# Nanobody substitutions against the POU-specific domain of human POU4F2

The surface this nanobody covers is a largely hydrophobic patch formed by two helical stretches and an adjoining loop, with a pair of glutamates at one edge. It belongs to the POU-specific domain of human POU domain, class 4, transcription factor 2 (POU4F2).

Target sequence: DVDADPRDLEAFAERFKQRRIKLGVTQADVGSALANLKIPGVGSLSQSTICRFESLTLSHNNMIALKPILQAWLEEAE

Starting nanobody (VHH): QLQLVESGGGLVQAGGSMRLSCAASGTIRNMVVGWHRQAPGKQRELVAKIILDVTLYDDSVKGRFTISRDNTKNTVYLQMNSLKVEDTAVYYCAARSLLSPSYEYWGQGTQVTVSS

Structure prediction before any mutation:
């Protein structure tokens, strides 16, 4: 998971989406919880940020930067 | 639940350095941990925060303060260099989960006094 392999990012994005849905948490809920982090390069997080992550429409660098934060979110939510 | 204990505060001359420690009673690996300060008559303000490898600093301390963490000790540090009288405040360690935008756990605070 250290590598920025596009297949790893795609697999994580799909897993994140499915696990979020199973938990009953909306993209807006995740965005709201993370809004104040201001990750370098990514800026403020929002519902649209989560939507773009899940649909793989964020830049590659932003996908890489956001993945560890979303992984940590999942670990806390489950 | 989670308890936070600050240490390392005290009196220091302007231009000097000091390191604050925030020891947690449990894992803080996936939490946002922040240092806040409150000077007399002022509102509490965020000074620095850390989550995983991401750090963010208030402009007034950027370049002078460094936040870091040691997950094996469940401890977060604030290294304060080039201290100014204006840095005088009670410094609080606070933590929140990534599930909530609000800090849920607060320490009791440690006094930092910078003399000229």
């Amino acid at each position: 998971d250290v590598d920025a392999d596009p297949r790893d990012l795609e697999a994580f994005a799909e897993r994140f989406k499915q696990r979020r849905i199973k938990l009953g948490v909306t993209q807006a809920d995740v965005g709201s919880a993370l809004a104040n982090l201001k990750i370098p390069g990514v800026g403020s997080l929002s519902q649209s940020t989560i939507c773009r992550f899940e649909s793989l429409t964020l830049s590659h660098n932003n996908m890489i930067a956001l993945k560890p934060i979303l992984q940590a979110w999942l670990e806390e939510a489950e | 639940q989670l308890q936070l204990v600050e240490s390392g505060g005290g009196l220091v001359q302007a231009g000097g350095s000091m390191r604050l420690s925030c020891a947690a009673s449990g894992t803080i690996r996936n939490m946002v941990v922040g240092w806040h300060r409150q000077a007399p008559g002022k509102q509490r303000e965020l000074v620095a925060k850390i989550i995983l490898d991401v750090t963010l600093y208030d402009d007034s301390v950027k370049g002078r303060f460094t936040i870091s963490r040691d997950n094996t000790k469940n401890t977060v540090y604030l290294q304060m260099n080039s201290l100014k009288v204006e840095d005088t405040a009670v410094y609080y360690c606070a933590a929140r989960s990534l599930l909530s935008p609000s800090y849920e756990y607060w320490g009791q605070g440690t006094q930092v006094t910078v003399s000229s």

Numbering is sequential along each chain, not by an antibody scheme. On the target, one helical stretch supplies S32, A33 and L34, the loop runs from N36 to P40, and the other stretch supplies P68, I69, A72, W73, E75, E76 and A77. The binder meets them with its three complementarity-determining regions (CDRs).

All structures and effects on binding described here are computed predictions, not laboratory measurements. Each design is made from, and compared with, the best one so far, called the baseline.

## Design 1: R29K

R29K, in CDR1, is level with the baseline by the score. Neither arginine nor lysine holds a steady target contact here, and both are positively charged, which may explain the tolerance. Binder P101 gains a contact with target A33, to no evident benefit. R29 stays.

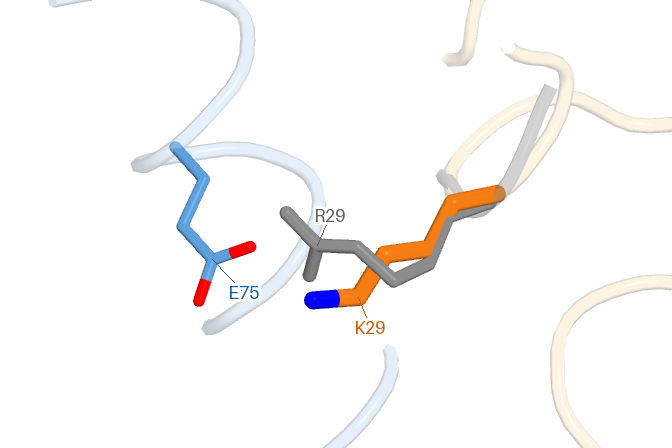
R29K near target E75, with the old side chain in gray, the new one in orange and the target in blue. The close-ups each come from a single predicted structure, whose polar contacts are dashed; the discussion ignores those that don't recur across predictions.

## Design 2: N30I

With N30I in CDR1, the design is far inferior by the score. The asparagine rests against target A72 and E76 and hydrogen-bonds to E75 and E76. Isoleucine has no side-chain donor, and the binder can no longer be placed reliably, possibly because those bonds help anchor it. N30 is kept.

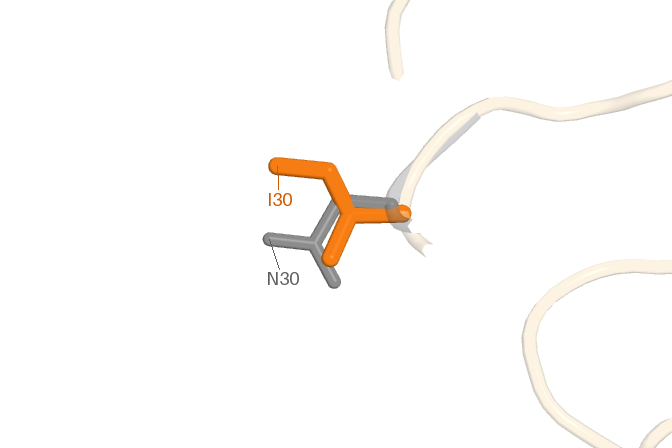
N30I, with the old binder overlaid on the new pose and no target residue within drawing range.

## Design 3: K49T

The CDR2 substitution K49T leaves the score about the same. The lysine hydrogen-bonds to the backbone of target N36, whereas the shorter threonine makes no lasting contact. Meanwhile, binder I51 shifts from target I69 to L37. The bond appears dispensable, or the repacking offsets its loss. The baseline is unchanged.

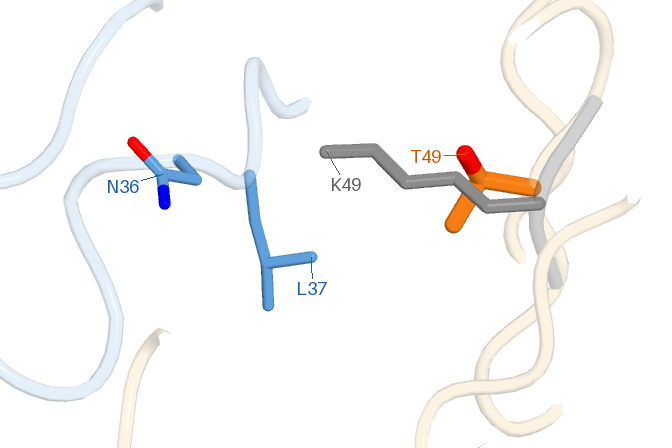
K49T beside target N36 and L37.

## Design 4: I51Y

I51Y, also in CDR2, is far inferior by the score and is dropped. Isoleucine makes a hydrophobic contact with target I69, but with tyrosine the binding geometry becomes uncertain. A large ring tipped with a hydroxyl may not fit this nonpolar space.

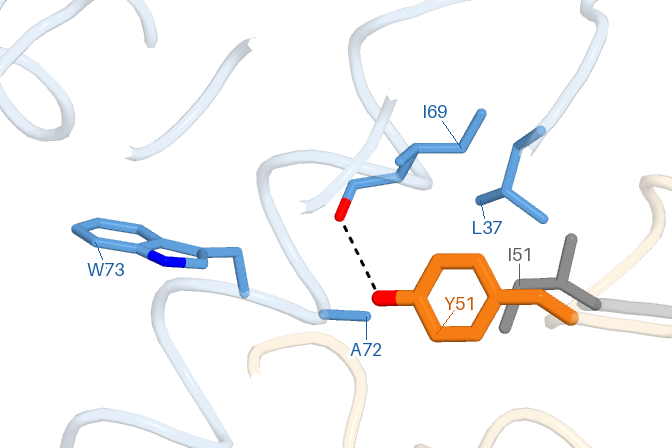
I51Y among target L37, I69, A72 and W73.

## Design 5: N30A

By the score, N30A is far inferior to the baseline. Alanine removes the CDR1 amide facing target E75 and E76, and no dependable complex emerges. Since a small side chain fails too, isoleucine's bulk is unlikely to be the whole explanation for design 2.

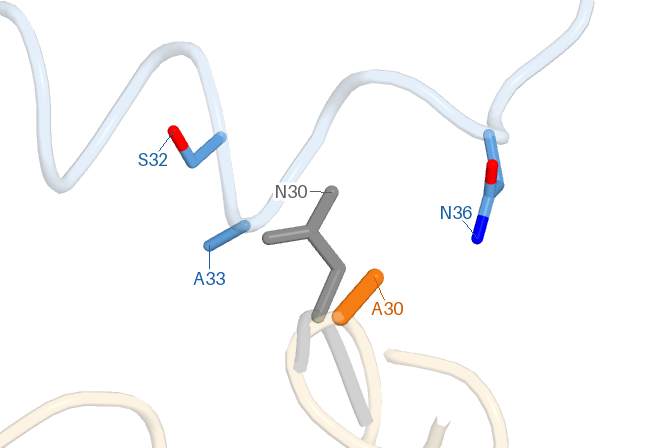
N30A with target S32, A33 and N36, the old binder overlaid on the new pose.

## Design 6: N30L

N30L gives a design that is far inferior by the score. Leucine roughly matches asparagine in shape but cannot hydrogen-bond to the target glutamates through its side chain, and the binder's placement is unresolved. Shape alone seems insufficient. The starting sequence remains the baseline.

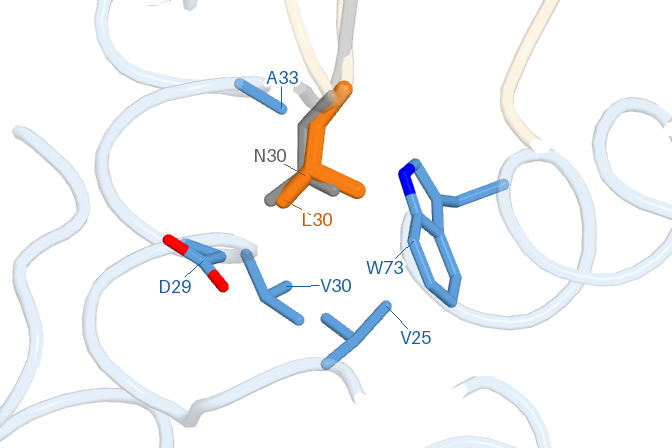
N30L with target V25, D29, V30, A33 and W73, the old binder overlaid on the new pose.

## Design 7: V54I and S102D

Together, V54I in CDR2 and S102D in CDR3 are superior by the score. Valine contacts target P40, while isoleucine, one carbon larger, also engages I39 and I69. Binder position 102 has no steady contact before or after. Fuller hydrophobic packing between the target's loop and helix is a plausible cause, although this design does not separate the substitutions. Both enter the baseline.

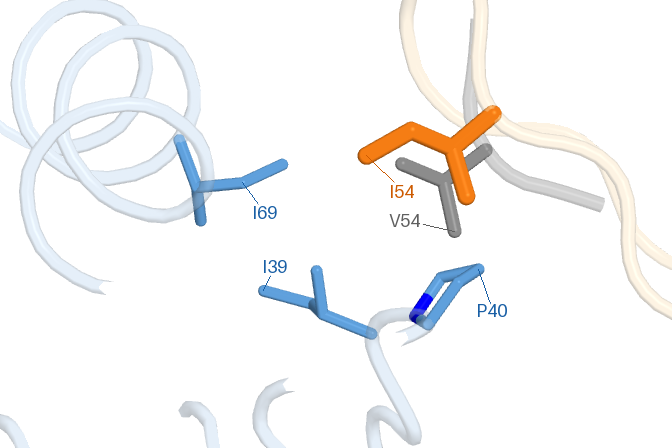
V54I against target I39, P40 and I69.

## Design 8: I54V and S100N

The reversion I54V, paired with S100N in CDR3, is inferior by the score. Valine only grazes target I39, P40 and I69, where isoleucine sits snugly. At binder position 100, serine and asparagine both just brush target A33. Looser packing could explain the decline, but S100N may contribute. Neither is kept.

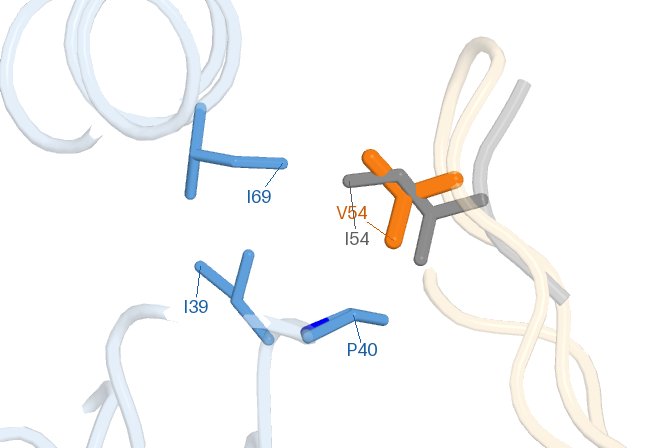
I54V with target I39, P40 and I69.

## Design 9: L52F and P101H

Combining L52F in CDR2 with P101H in CDR3 proves far inferior by the score. In the baseline, the leucine lies against target P68 and I69, and the proline's backbone hydrogen-bonds to target N36. The variant has no trustworthy pose. Phenylalanine may crowd the helix, or losing proline may loosen CDR3. Both substitutions are discarded.

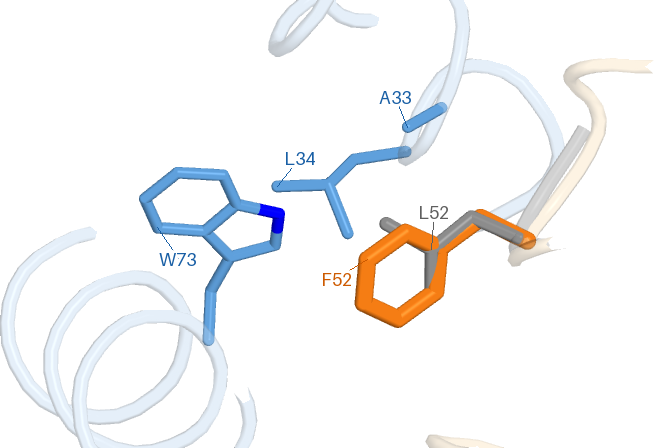
L52F with target A33, L34 and W73, the old binder overlaid on the new pose.

## Design 10: R96H

R96H, in CDR3, is superior by the score and joins the baseline. Arginine hydrogen-bonds to target N36 and the backbone of A33, whereas histidine has no persistent partner on the target. Binder I54 also loses its contact with target P40. These losses do not explain the improvement, but they suggest that the arginine's bonds are not essential.

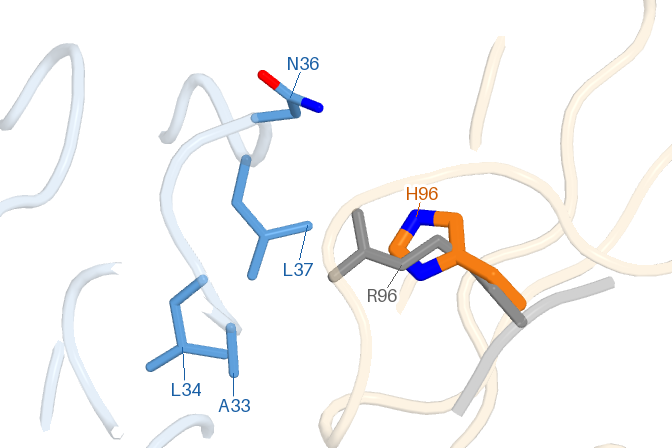
R96H near target A33, L34, N36 and L37.

## Design 11: D102S

The CDR3 reversion D102S makes no appreciable difference to the score. Aspartate only skims target N36, serine has no regular contact, and binder I54 regains target P40. This points toward V54I as the useful substitution in design 7, although the background now includes H96. The baseline retains D102.

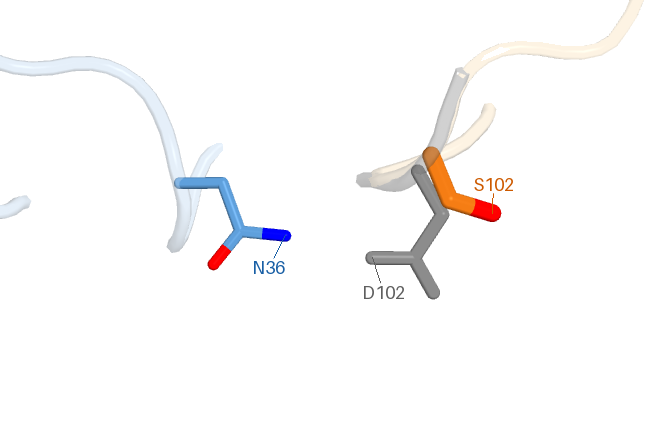
D102S near target N36.

## Design 12: N30E

The design carrying N30E is far inferior by the score and is set aside. The CDR1 asparagine's hydrogen bonds to target E75 and E76 give way to an uncertain pose. Glutamate is polar, but its carboxylate cannot donate those bonds and would probably be repelled by the acidic pair.

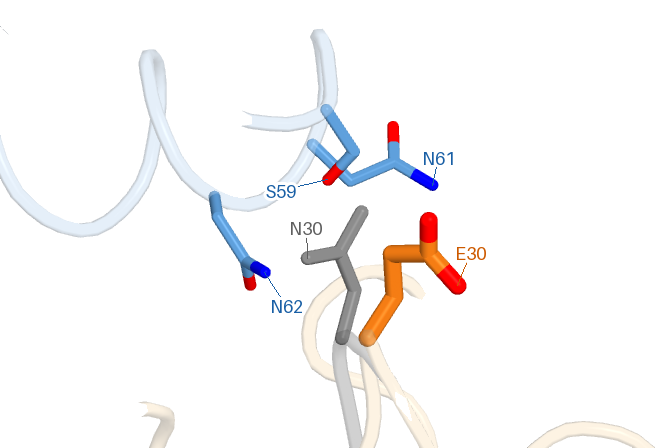
N30E with target S59, N61 and N62, the old binder overlaid on the new pose.

## Design 13: N30I

On the current baseline, N30I is again far inferior by the score. Without the amide that engages target E75 and E76, the binder's position is in doubt. The substitutions adopted since design 2 apparently do not relieve the dependence on N30, which stays.

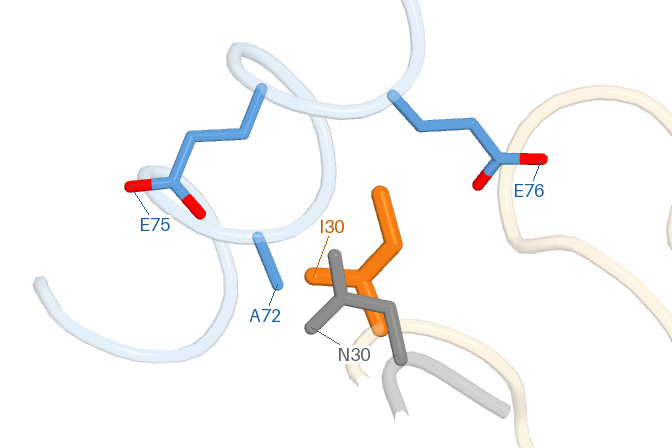
N30I beside target A72, E75 and E76.

## Design 14: S100E

S100E, in CDR3, comes out far inferior by the score and is rejected. Serine makes only glancing contact with target A33, yet glutamate leaves the complex poorly defined. So light a contact does not explain so large an effect, though a longer, charged side chain may be hard to accommodate beside the hydrophobic patch.

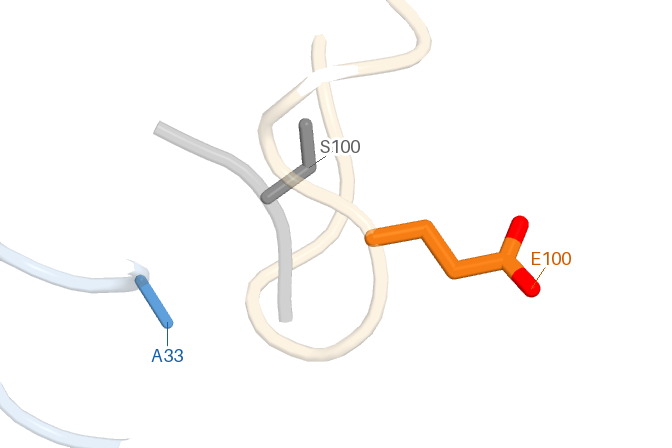
S100E next to target A33.

## Design 15: L98V and D102S

The CDR3 pair L98V and D102S is far inferior by the score. Leucine nestles among target L34, A72 and W73, and the variant cannot be positioned with confidence. Because D102S alone is neutral on this same baseline, L98V is the likely cause. The shorter, beta-branched valine probably cannot fill the space between the helices. The baseline stands.

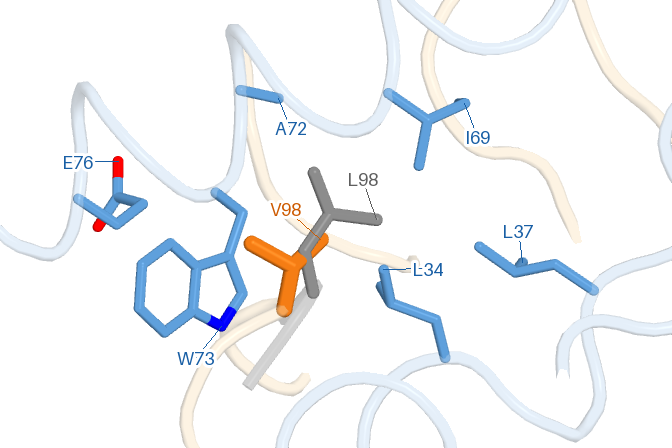
L98V among target L34, L37, I69, A72, W73 and E76.

## Design 16: V32W and K49I

With V32W in CDR1 and K49I in CDR2, the design is far inferior by the score. Valine lightly touches target L37 and lysine bonds to the backbone of target N36, while the variant has no reliable arrangement. The tolerance of K49T makes crowding by tryptophan a reasonable suspicion, but K49I is untested alone. Neither is carried forward.

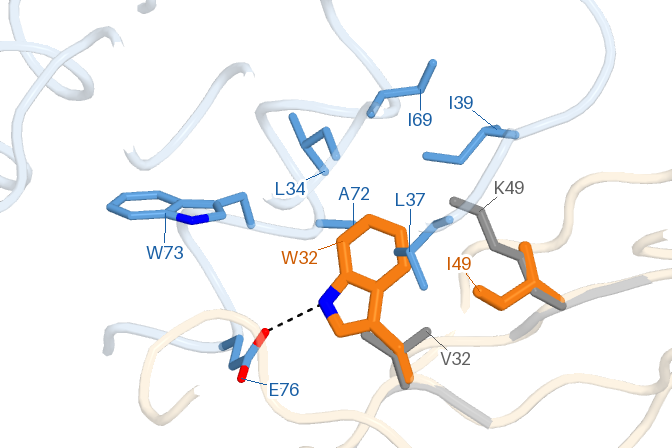
V32W and K49I with target residues including L34, L37, I69 and W73, the old binder overlaid on the new pose.

## Design 17: L56E and S100N

L56E in CDR2 plus S100N in CDR3 is inferior by the score. Glutamate lies along target K38, as leucine does. Asparagine loses serine's faint contact with target A33, and the backbone hydrogen bond from binder P101 to target N36 disappears. A shift in CDR3 may be responsible, though this pair alone cannot establish that. The baseline is unchanged.

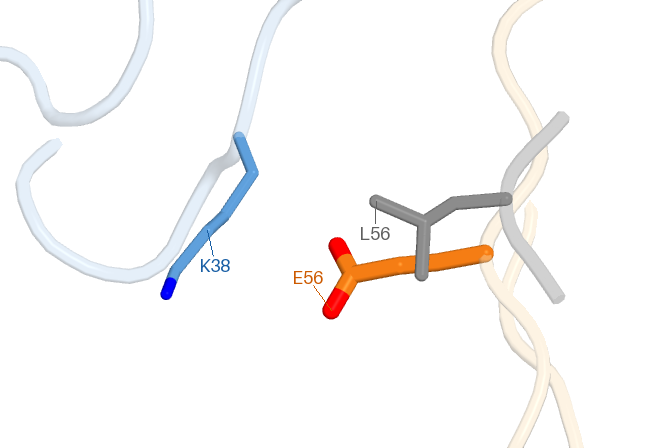
L56E beside target K38.

## Design 18: L56E

On its own, L56E is slightly superior by the score and is adopted. Glutamate preserves the packing against target K38 and adds a hydrogen bond to its backbone. That bond, perhaps helped by the lysine's opposite charge, may account for the small gain. The comparison also implicates S100N in the decline of design 17.

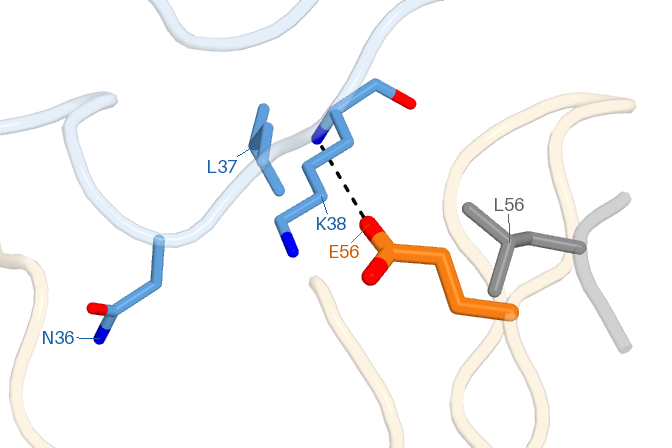
L56E with target N36, L37 and K38.

## The resulting nanobody

Design 18 is the best overall, carrying V54I, L56E, R96H and S102D. It is far superior to the start by the score, and its interface is predicted with confidence.

Final sequence: QLQLVESGGGLVQAGGSMRLSCAASGTIRNMVVGWHRQAPGKQRELVAKIILDITEYDDSVKGRFTISRDNTKNTVYLQMNSLKVEDTAVYYCAAHSLLSPDYEYWGQGTQVTVSS

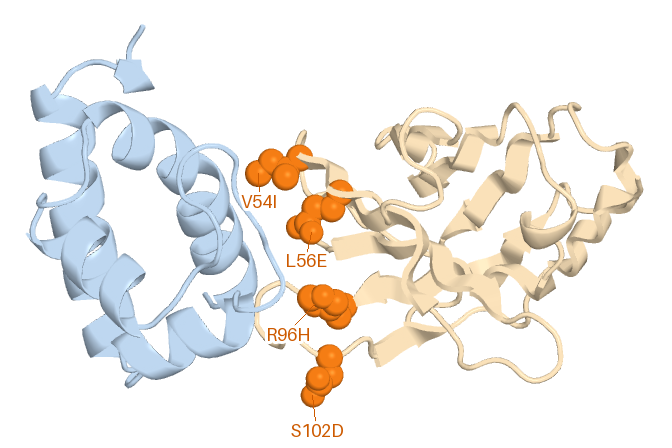
The whole final complex, with the target in pale blue, the binder in pale orange and side chains that differ from the start as orange spheres.

## What this target wants from a binder

The predictions favor aliphatic side chains across the hydrophobic patch. In CDR3, L98 sits among target L34, A72 and W73, while L99, never varied, covers target W73, E76 and A77. In CDR2, I51 and L52 gather around target I69, and I54 links that residue to target I39 and P40, apparently better than valine does.

At the polar edges, the clearest predicted preference is asparagine at binder position 30, bonded to target E75 and E76. Glutamate is slightly favored at binder position 56, beside target K38, and binder P101 contacts target A33 and N36. Binder R29 forms a salt bridge with target E75 in the final model and binder K49 bonds to target N36, but R29K and K49T are each tolerated in the starting design. Histidine is favored over arginine at position 96 for reasons the contacts do not reveal, and position 102 accepts serine or aspartate.

The predictions argue against alanine, leucine, isoleucine or glutamate at binder position 30, tyrosine at 51, valine at 98, and glutamate or asparagine in place of the small S100. They also disfavor L52F with P101H, and V32W with K49I, although these are tested only as pairs.